Changes to a minibinder against a Bacteroidaceae glycosyltransferase

The target is a glycosyltransferase family 2 protein from Bacteroidaceae.

Target sequence: MNKKLVSIIMPVYQAEKFLCDTINSVLAQTYSNWELILVDDGSTDSSGEICDTYARKDNRIKVVHQLNAGQASARNSGMDLAKGDYIGFLDNDDFYYPDTVRILVIFLTILKIYT

Starting binder sequence: EVIPVEIDGYRLDVEFDKDFLIASATKDDGKPGFLAIPFDTDDSDTRLKIARVAADIQSKSKSLLEYFDPLLD

In silico complex, binder last:
Amino acid sequence: MNKKLVSIIMPVYQAEKFLCDTINSVLAQTYSNWELILVDDGSTDSSGEICDTYARKDNRIKVVHQLNAGQASARNSGMDLAKGDYIGFLDNDDFYYPDTVRILVIFLTILKIYT
Amino acid sequence: EVIPVEIDGYRLDVEFDKDFLIASATKDDGKPGFLAIPFDTDDSDTRLKIARVAADIQSKSKSLLEYFDPLLD
């Protein structure tokens, strides 16, 4: 059975206080076949540095640094890089529960099979 | 537009948005997580079939999830 790739797109802007927890929630997922696309939208705090640090630790994490152009622009930049069968967006101050991605992959897979 | 399903403390919803089927999962009162796939149809028959599958998942959730969960690993 082919394992579906999930692209998670995270716009990042001035998020140094929350970003580690949010990225850690993705690292903690029980479903392992994901890529995380961090789009640093011109942060002036340590957010960009945090993104780069995580990308060095895990090759599923990719970072794009861009001049500040807003959340919609950052999401579009992430969409241009996404290679996943499924696409997700996670804001830099949210988090996933450990089974969130697994449950969603199962649900979408079931829905698609029966159509 | 929302087809509610509750499984293992997760509330699952499905929504149709132009070219995407969007699924969301919320645990208890937490923030939702979302995934989407391309879904290129505005055909009401297909939307009805998906709604029926979502309802069937709700009524049979444990057996269907247990079957598919191991296959995804």

All structures and effects on binding described here are computational predictions, not measurements.

Trial 1. Changing the binder from V to Q at position 14 sharply lowers predicted affinity relative to the baseline, the best design so far. V14 sits on the second strand against target L111. The variant cannot be placed reliably on the target, but a polar amide probably suits this hydrophobic spot poorly.

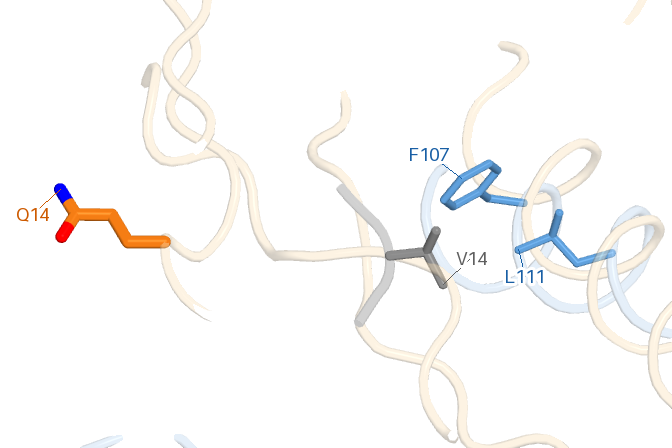
V to Q at position 14, overlaid on the baseline pose near target F107 and L111, with the old side chain gray, the new one orange and the target blue. Dashes in these pictures mark polar contacts in a single prediction; the text goes by what most predictions agree on, which may be fewer bonds.

Trial 2. The changes are A to W at position 23, K to R at 31, L to I at 65 and D to N at 69. Computed binding goes down, and the pose becomes uncertain. Binder A23 lies against target F107 and L108, where tryptophan may not fit. Asparagine also lacks the charge with which binder D69 pairs with target R102.

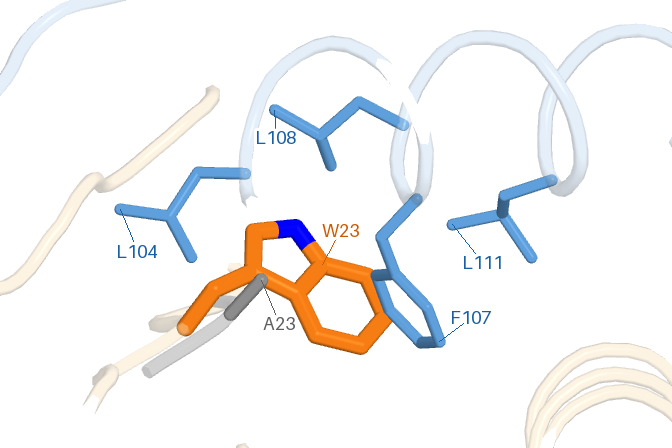
A to W at position 23, with target L104, F107, L108 and L111.

Trial 3. A variant with A to G at position 23, L to N at 65, F to Y at 68 and L to R at 71 underperforms in silico. No dependable structure emerges. In the baseline, these residues all make nonpolar contacts, including binder L65 with target I106, so smaller or more polar replacements may weaken the packing.

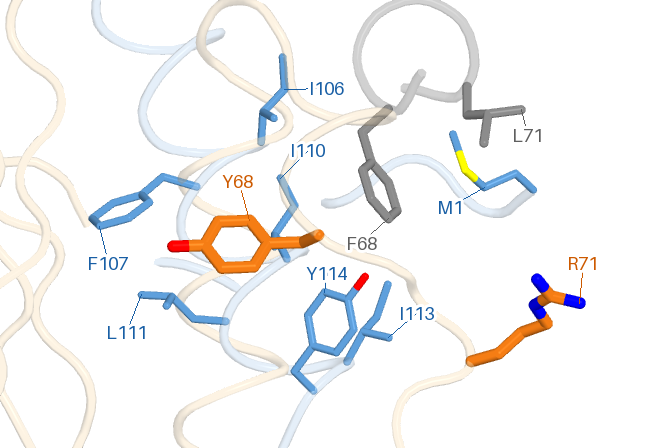
F to Y at position 68 and L to R at 71, overlaid on the baseline pose near target M1, I110 and I113.

Trial 4. Together, L to K at position 12, K to E at 31, L to E at 35 and I to L at 57 are predicted to be very harmful. The binding mode is unresolved. Binder L12 normally covers target I103 and F107, and binder L35 covers target V6, L104 and L108; burying charges there is probably costly. Binder E31 could also repel target D94, the former partner of K31.

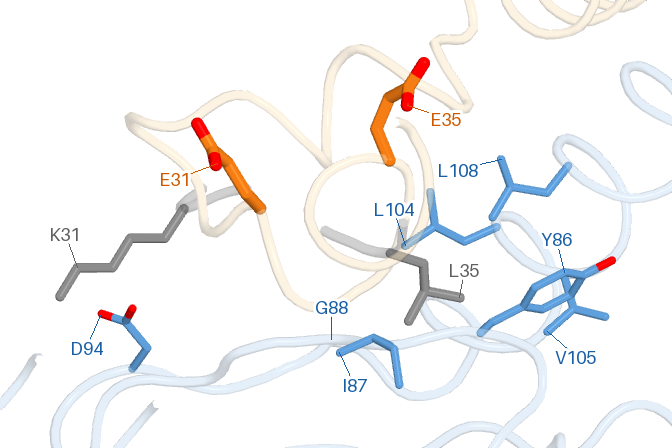
L to E at position 35 and K to E at 31, overlaid on the baseline pose near target D94, L104 and L108.

Trial 5. The combination of I to F at position 37, L to F at 64, L to W at 71 and D to Q at 73 is predicted to be harmless, but no better, and the baseline stays. Binder F37 adds contact with target L108, F64 settles on target I106 and I110, and W71 trades target M1 for I113. Binder I57, F68 and D69 each lose a packing contact, perhaps cancelling the gains.

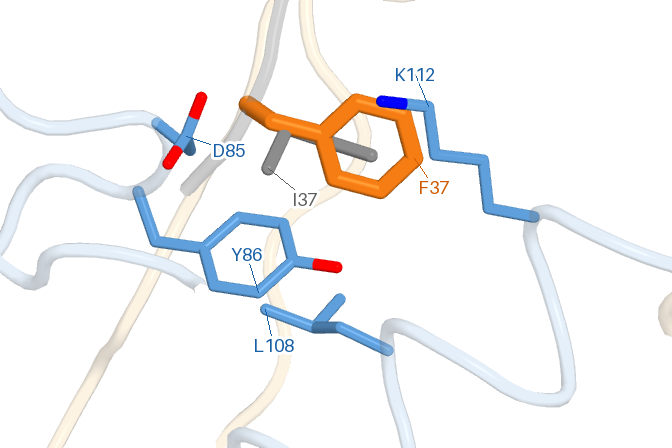
I to F at position 37, with target D85, Y86, L108 and K112.

Trial 6. With A to G at position 23 and L to N at 35, predicted affinity is lower. Both strand residues originally touch target L108. The new pose is unreliable, but glycine removes a methyl group and favors strands poorly, while asparagine brings polarity to a hydrophobic patch.

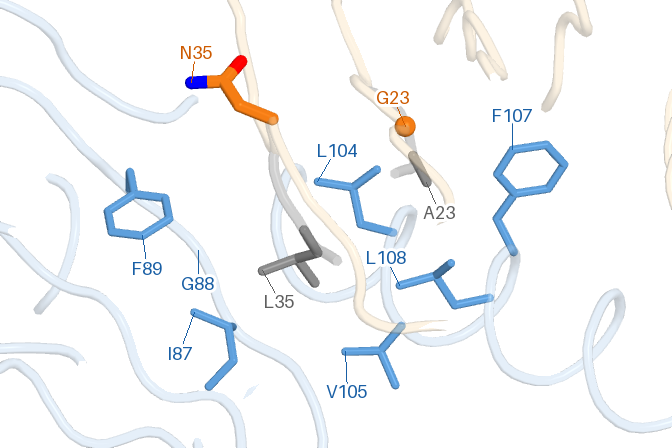
L to N at position 35 and A to G at 23, overlaid on the baseline pose near target L104, F107 and L108.

Trial 7. Changing L to M at position 12, P to T at 38 and A to T at 54 sends computed binding down, with no well-defined pose. Flexible methionine may fit target I103 and F107 less well than leucine. Binder P38 and A54 only graze the target, so the contacts offer little explanation.

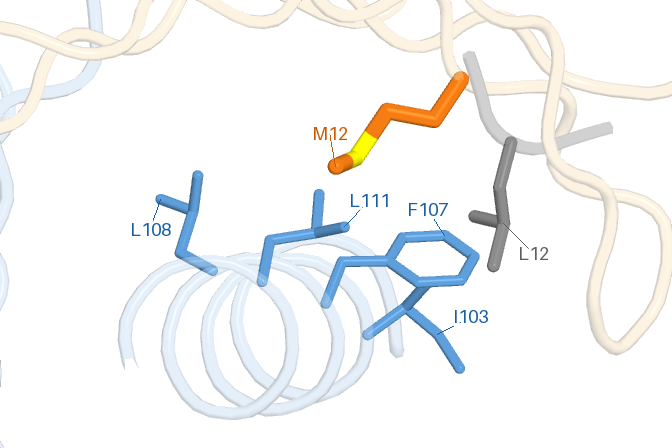
L to M at position 12, with target I103, F107, L108 and L111.

Trial 8. V to A at position 5, L to R at 12, L to V at 21 and G to A at 33 together underperform badly in silico. The complex is not modelled with confidence. Binder V5 and L12 both rest on target F107, and binder L21 on target L108, so the changes plausibly thin this hydrophobic cover while putting a charge in it.

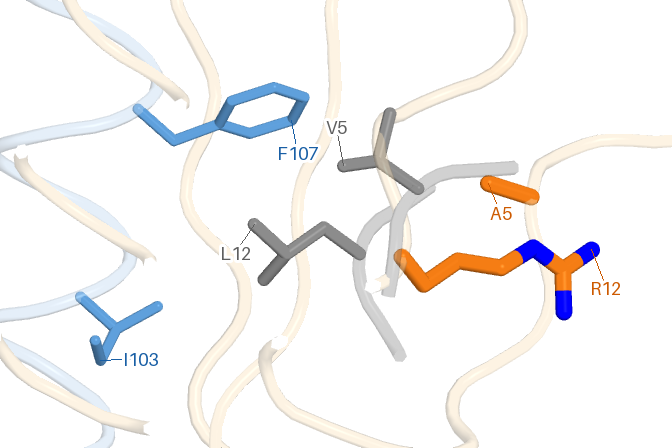
L to R at position 12 and V to A at 5, overlaid on the baseline pose near target I103 and F107.

Trial 9. Predicted affinity is lower with K to Q at position 31, L to E at 35 and V to A at 53. Placement is again uncertain. Glutamine cannot form the salt bridge to target D94, glutamate suits the leucine's nonpolar site poorly, and alanine offers less to target L111 and Y114. Any of these could contribute.

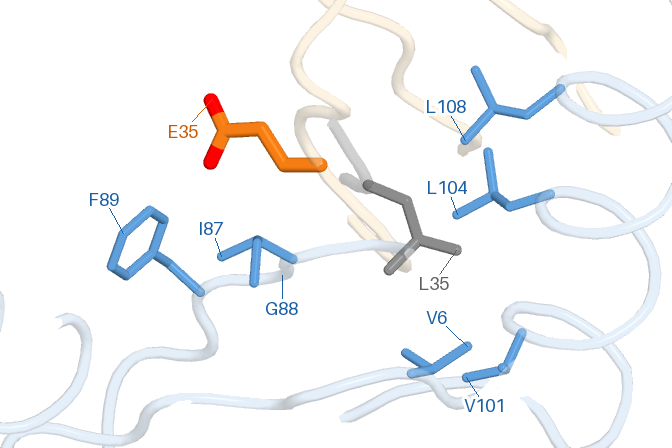
L to E at position 35, overlaid on the baseline pose near target V6, L104 and L108.

Trial 10. The pair G to R at position 30 and L to F at 65 outperforms the starting design in silico and becomes the baseline. Both lie in binder loops. Where glycine had no stable contact, R30 forms a salt bridge with target D94, packs against F95 and hydrogen-bonds to Y97. Binder F65 extends the leucine's contact with target I106 to D99, R102 and I103, and binder Y10 gains hydrogen bonds to target D99 and T100. These gains appear to outweigh the loss of binder K31's salt bridge and F68's packing.

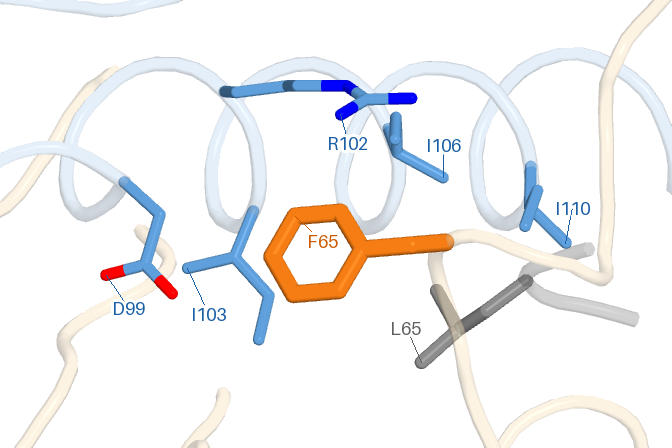
L to F at position 65, with target D99, R102, I103, I106 and I110.

Trial 11. T to A at position 46 is predicted to be helpful and is carried forward. This residue in the binder's first helix goes from packing against target T115 to merely brushing it, while binder F68 regains target I110. The local contacts do not explain the gain, though alanine may stabilize the helix.

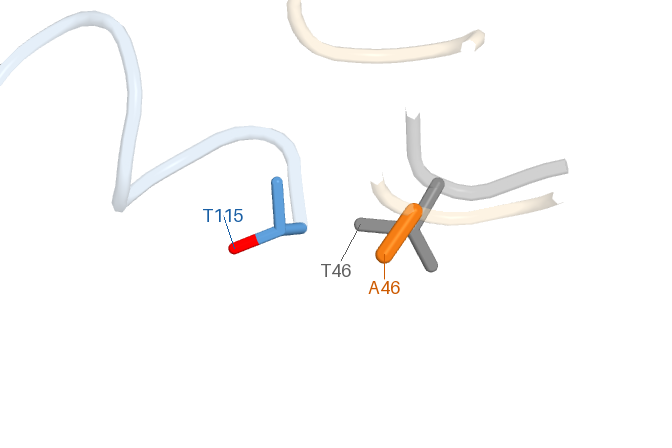
T to A at position 46, with target T115.

Trial 12. Computed binding goes up with A to R at position 36, I to T at 37 and K to R at 49, and all three join the baseline. Binder R36 keeps the backbone hydrogen bond to target strand residue I87 and adds packing against I87 and F89. Binder T37 retains target Y86 and K112 and gains a hydrogen bond to the D85 backbone. Binder R49 reaches the backbone of target Y114, which lysine hardly touched. The new hydrogen bonds may help anchor the hydrophobic core.

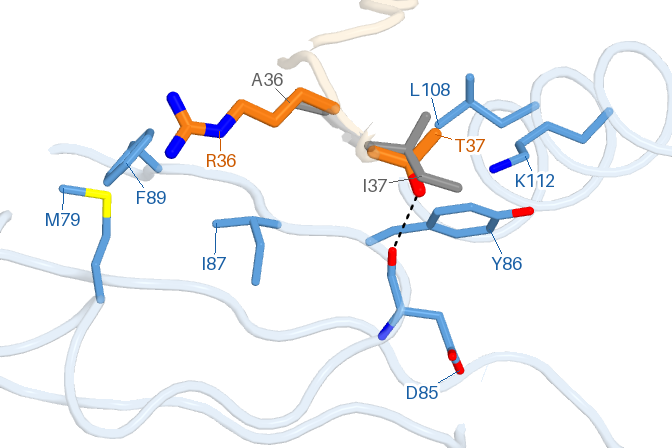
A to R at position 36 and I to T at 37, with target D85, Y86, I87, F89 and K112.

Trial 13. The set L to D at position 12, K to L at 27 and R to A at 49 is predicted to be strongly harmful. No trustworthy pose results. Aspartate would place a charge against target I103 and F107, and alanine gives up the side-chain hydrogen bond to target Y114. The effect on binder residue 27's contact with target Y97 is unknown.

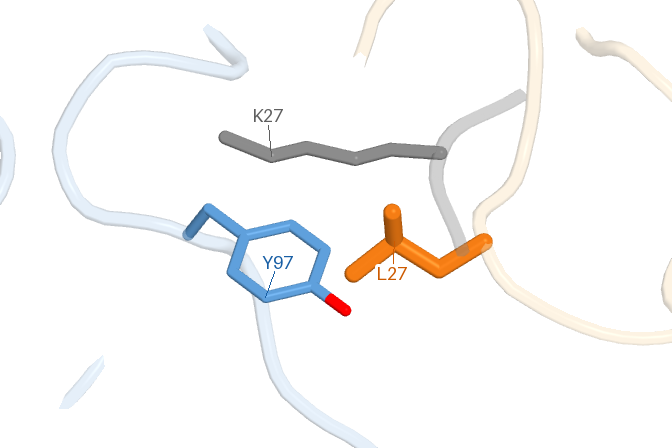
K to L at position 27, overlaid on the baseline pose near target Y97.

Trial 14. With D to F at position 8, S to G at 24, L to I at 64 and F to Y at 65, computed binding drops steeply. Binder I64 and Y65 both leave target I106 and move toward D99, to which Y65 hydrogen-bonds. Binder Y10 loses its hydrogen bonds to target D99 and T100, and binder residues 8 and 12 lose target I103. Despite new packing by binder I7 and L21, the rearranged interface seems to fit less well.

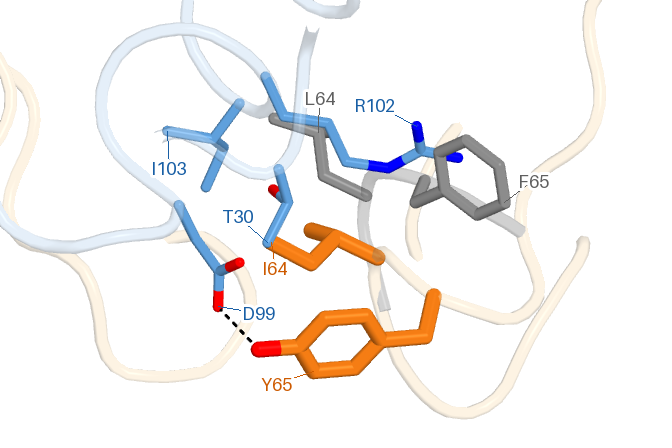
L to I at position 64 and F to Y at 65, with the baseline binder overlaid on the new pose near target D99, R102 and I103.

Trial 15. G to A at position 33, I to A at 50, F to Y at 68 and D to E at 69 jointly raise predicted affinity and are kept. Binder A33 packs against target Y96. In the second helix, the longer E69 forms a salt bridge with target R102 and touches I106, where aspartate no longer held a contact. Binder K31 also pairs with target D91. These gains may offset reduced packing: binder A50 only skims target L111 and T115, and Y68 keeps just target I110.

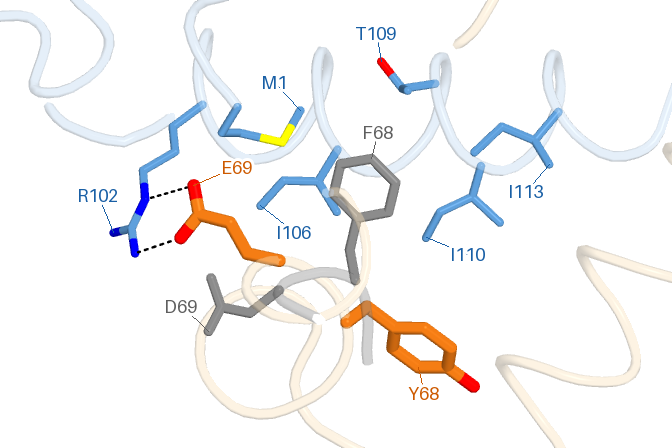
F to Y at position 68 and D to E at 69, with target R102, I106, T109, I110 and I113.

Trial 16. A variant carrying V to P at position 2, D to G at 29 and L to F at 72 underperforms in silico and is dropped. Binder F72 exchanges target I106 for I113, and binder R49 loses its hydrogen bond to target Y114. Positions 2 and 29 make no lasting contact before or after, so any effect of theirs is probably indirect.

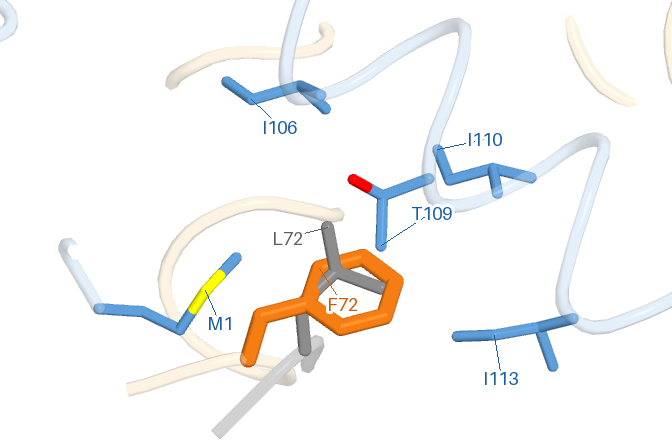
L to F at position 72, with target M1, I106, T109, I110 and I113.

The best design overall comes from trial 15 and includes the changes from trials 10, 11 and 12. Its predicted affinity is far higher than that of the starting design, and its interface is modelled with confidence.

Final binder sequence: EVIPVEIDGYRLDVEFDKDFLIASATKDDRKPAFLRTPFDTDDSDARLRAARVAADIQSKSKSLFEYYEPLLD

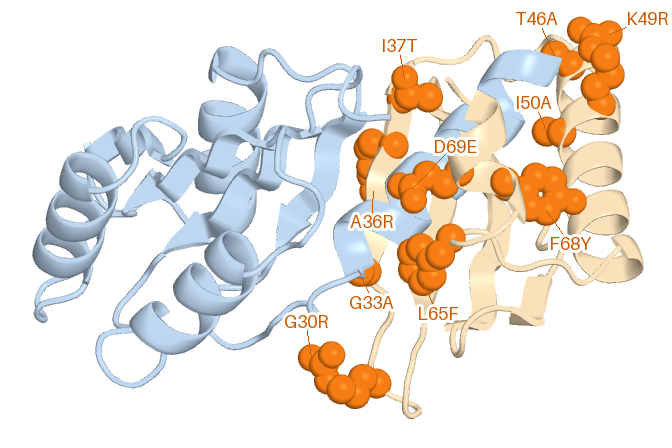
The final complex, with the target pale blue, the binder pale orange and side chains that differ from the start as orange spheres.

The predictions favor nonpolar cover for the target helix bearing I103, L104, I106, F107, L108, I110 and L111. Binder V5, L12, V14, L21, A23, L35, V53, I57, L64, F65 and L72 supply it, while binder residue 36 pairs backbone to backbone with target I87. Around this core, the favored designs place basic binder residues 30 and 31 by target D91 and D94, and glutamate 69 by target R102. Binder Y10, T37 and R49 add hydrogen bonds to target D99 and T100, D85, and Y114, respectively.

The predictions disfavor glutamine at binder position 14, charges or methionine at 12, glutamate or asparagine at 35, and either glycine or tryptophan at 23. Only the changes at positions 14 and 46 are tested alone, so the other preferences are inferred from combinations.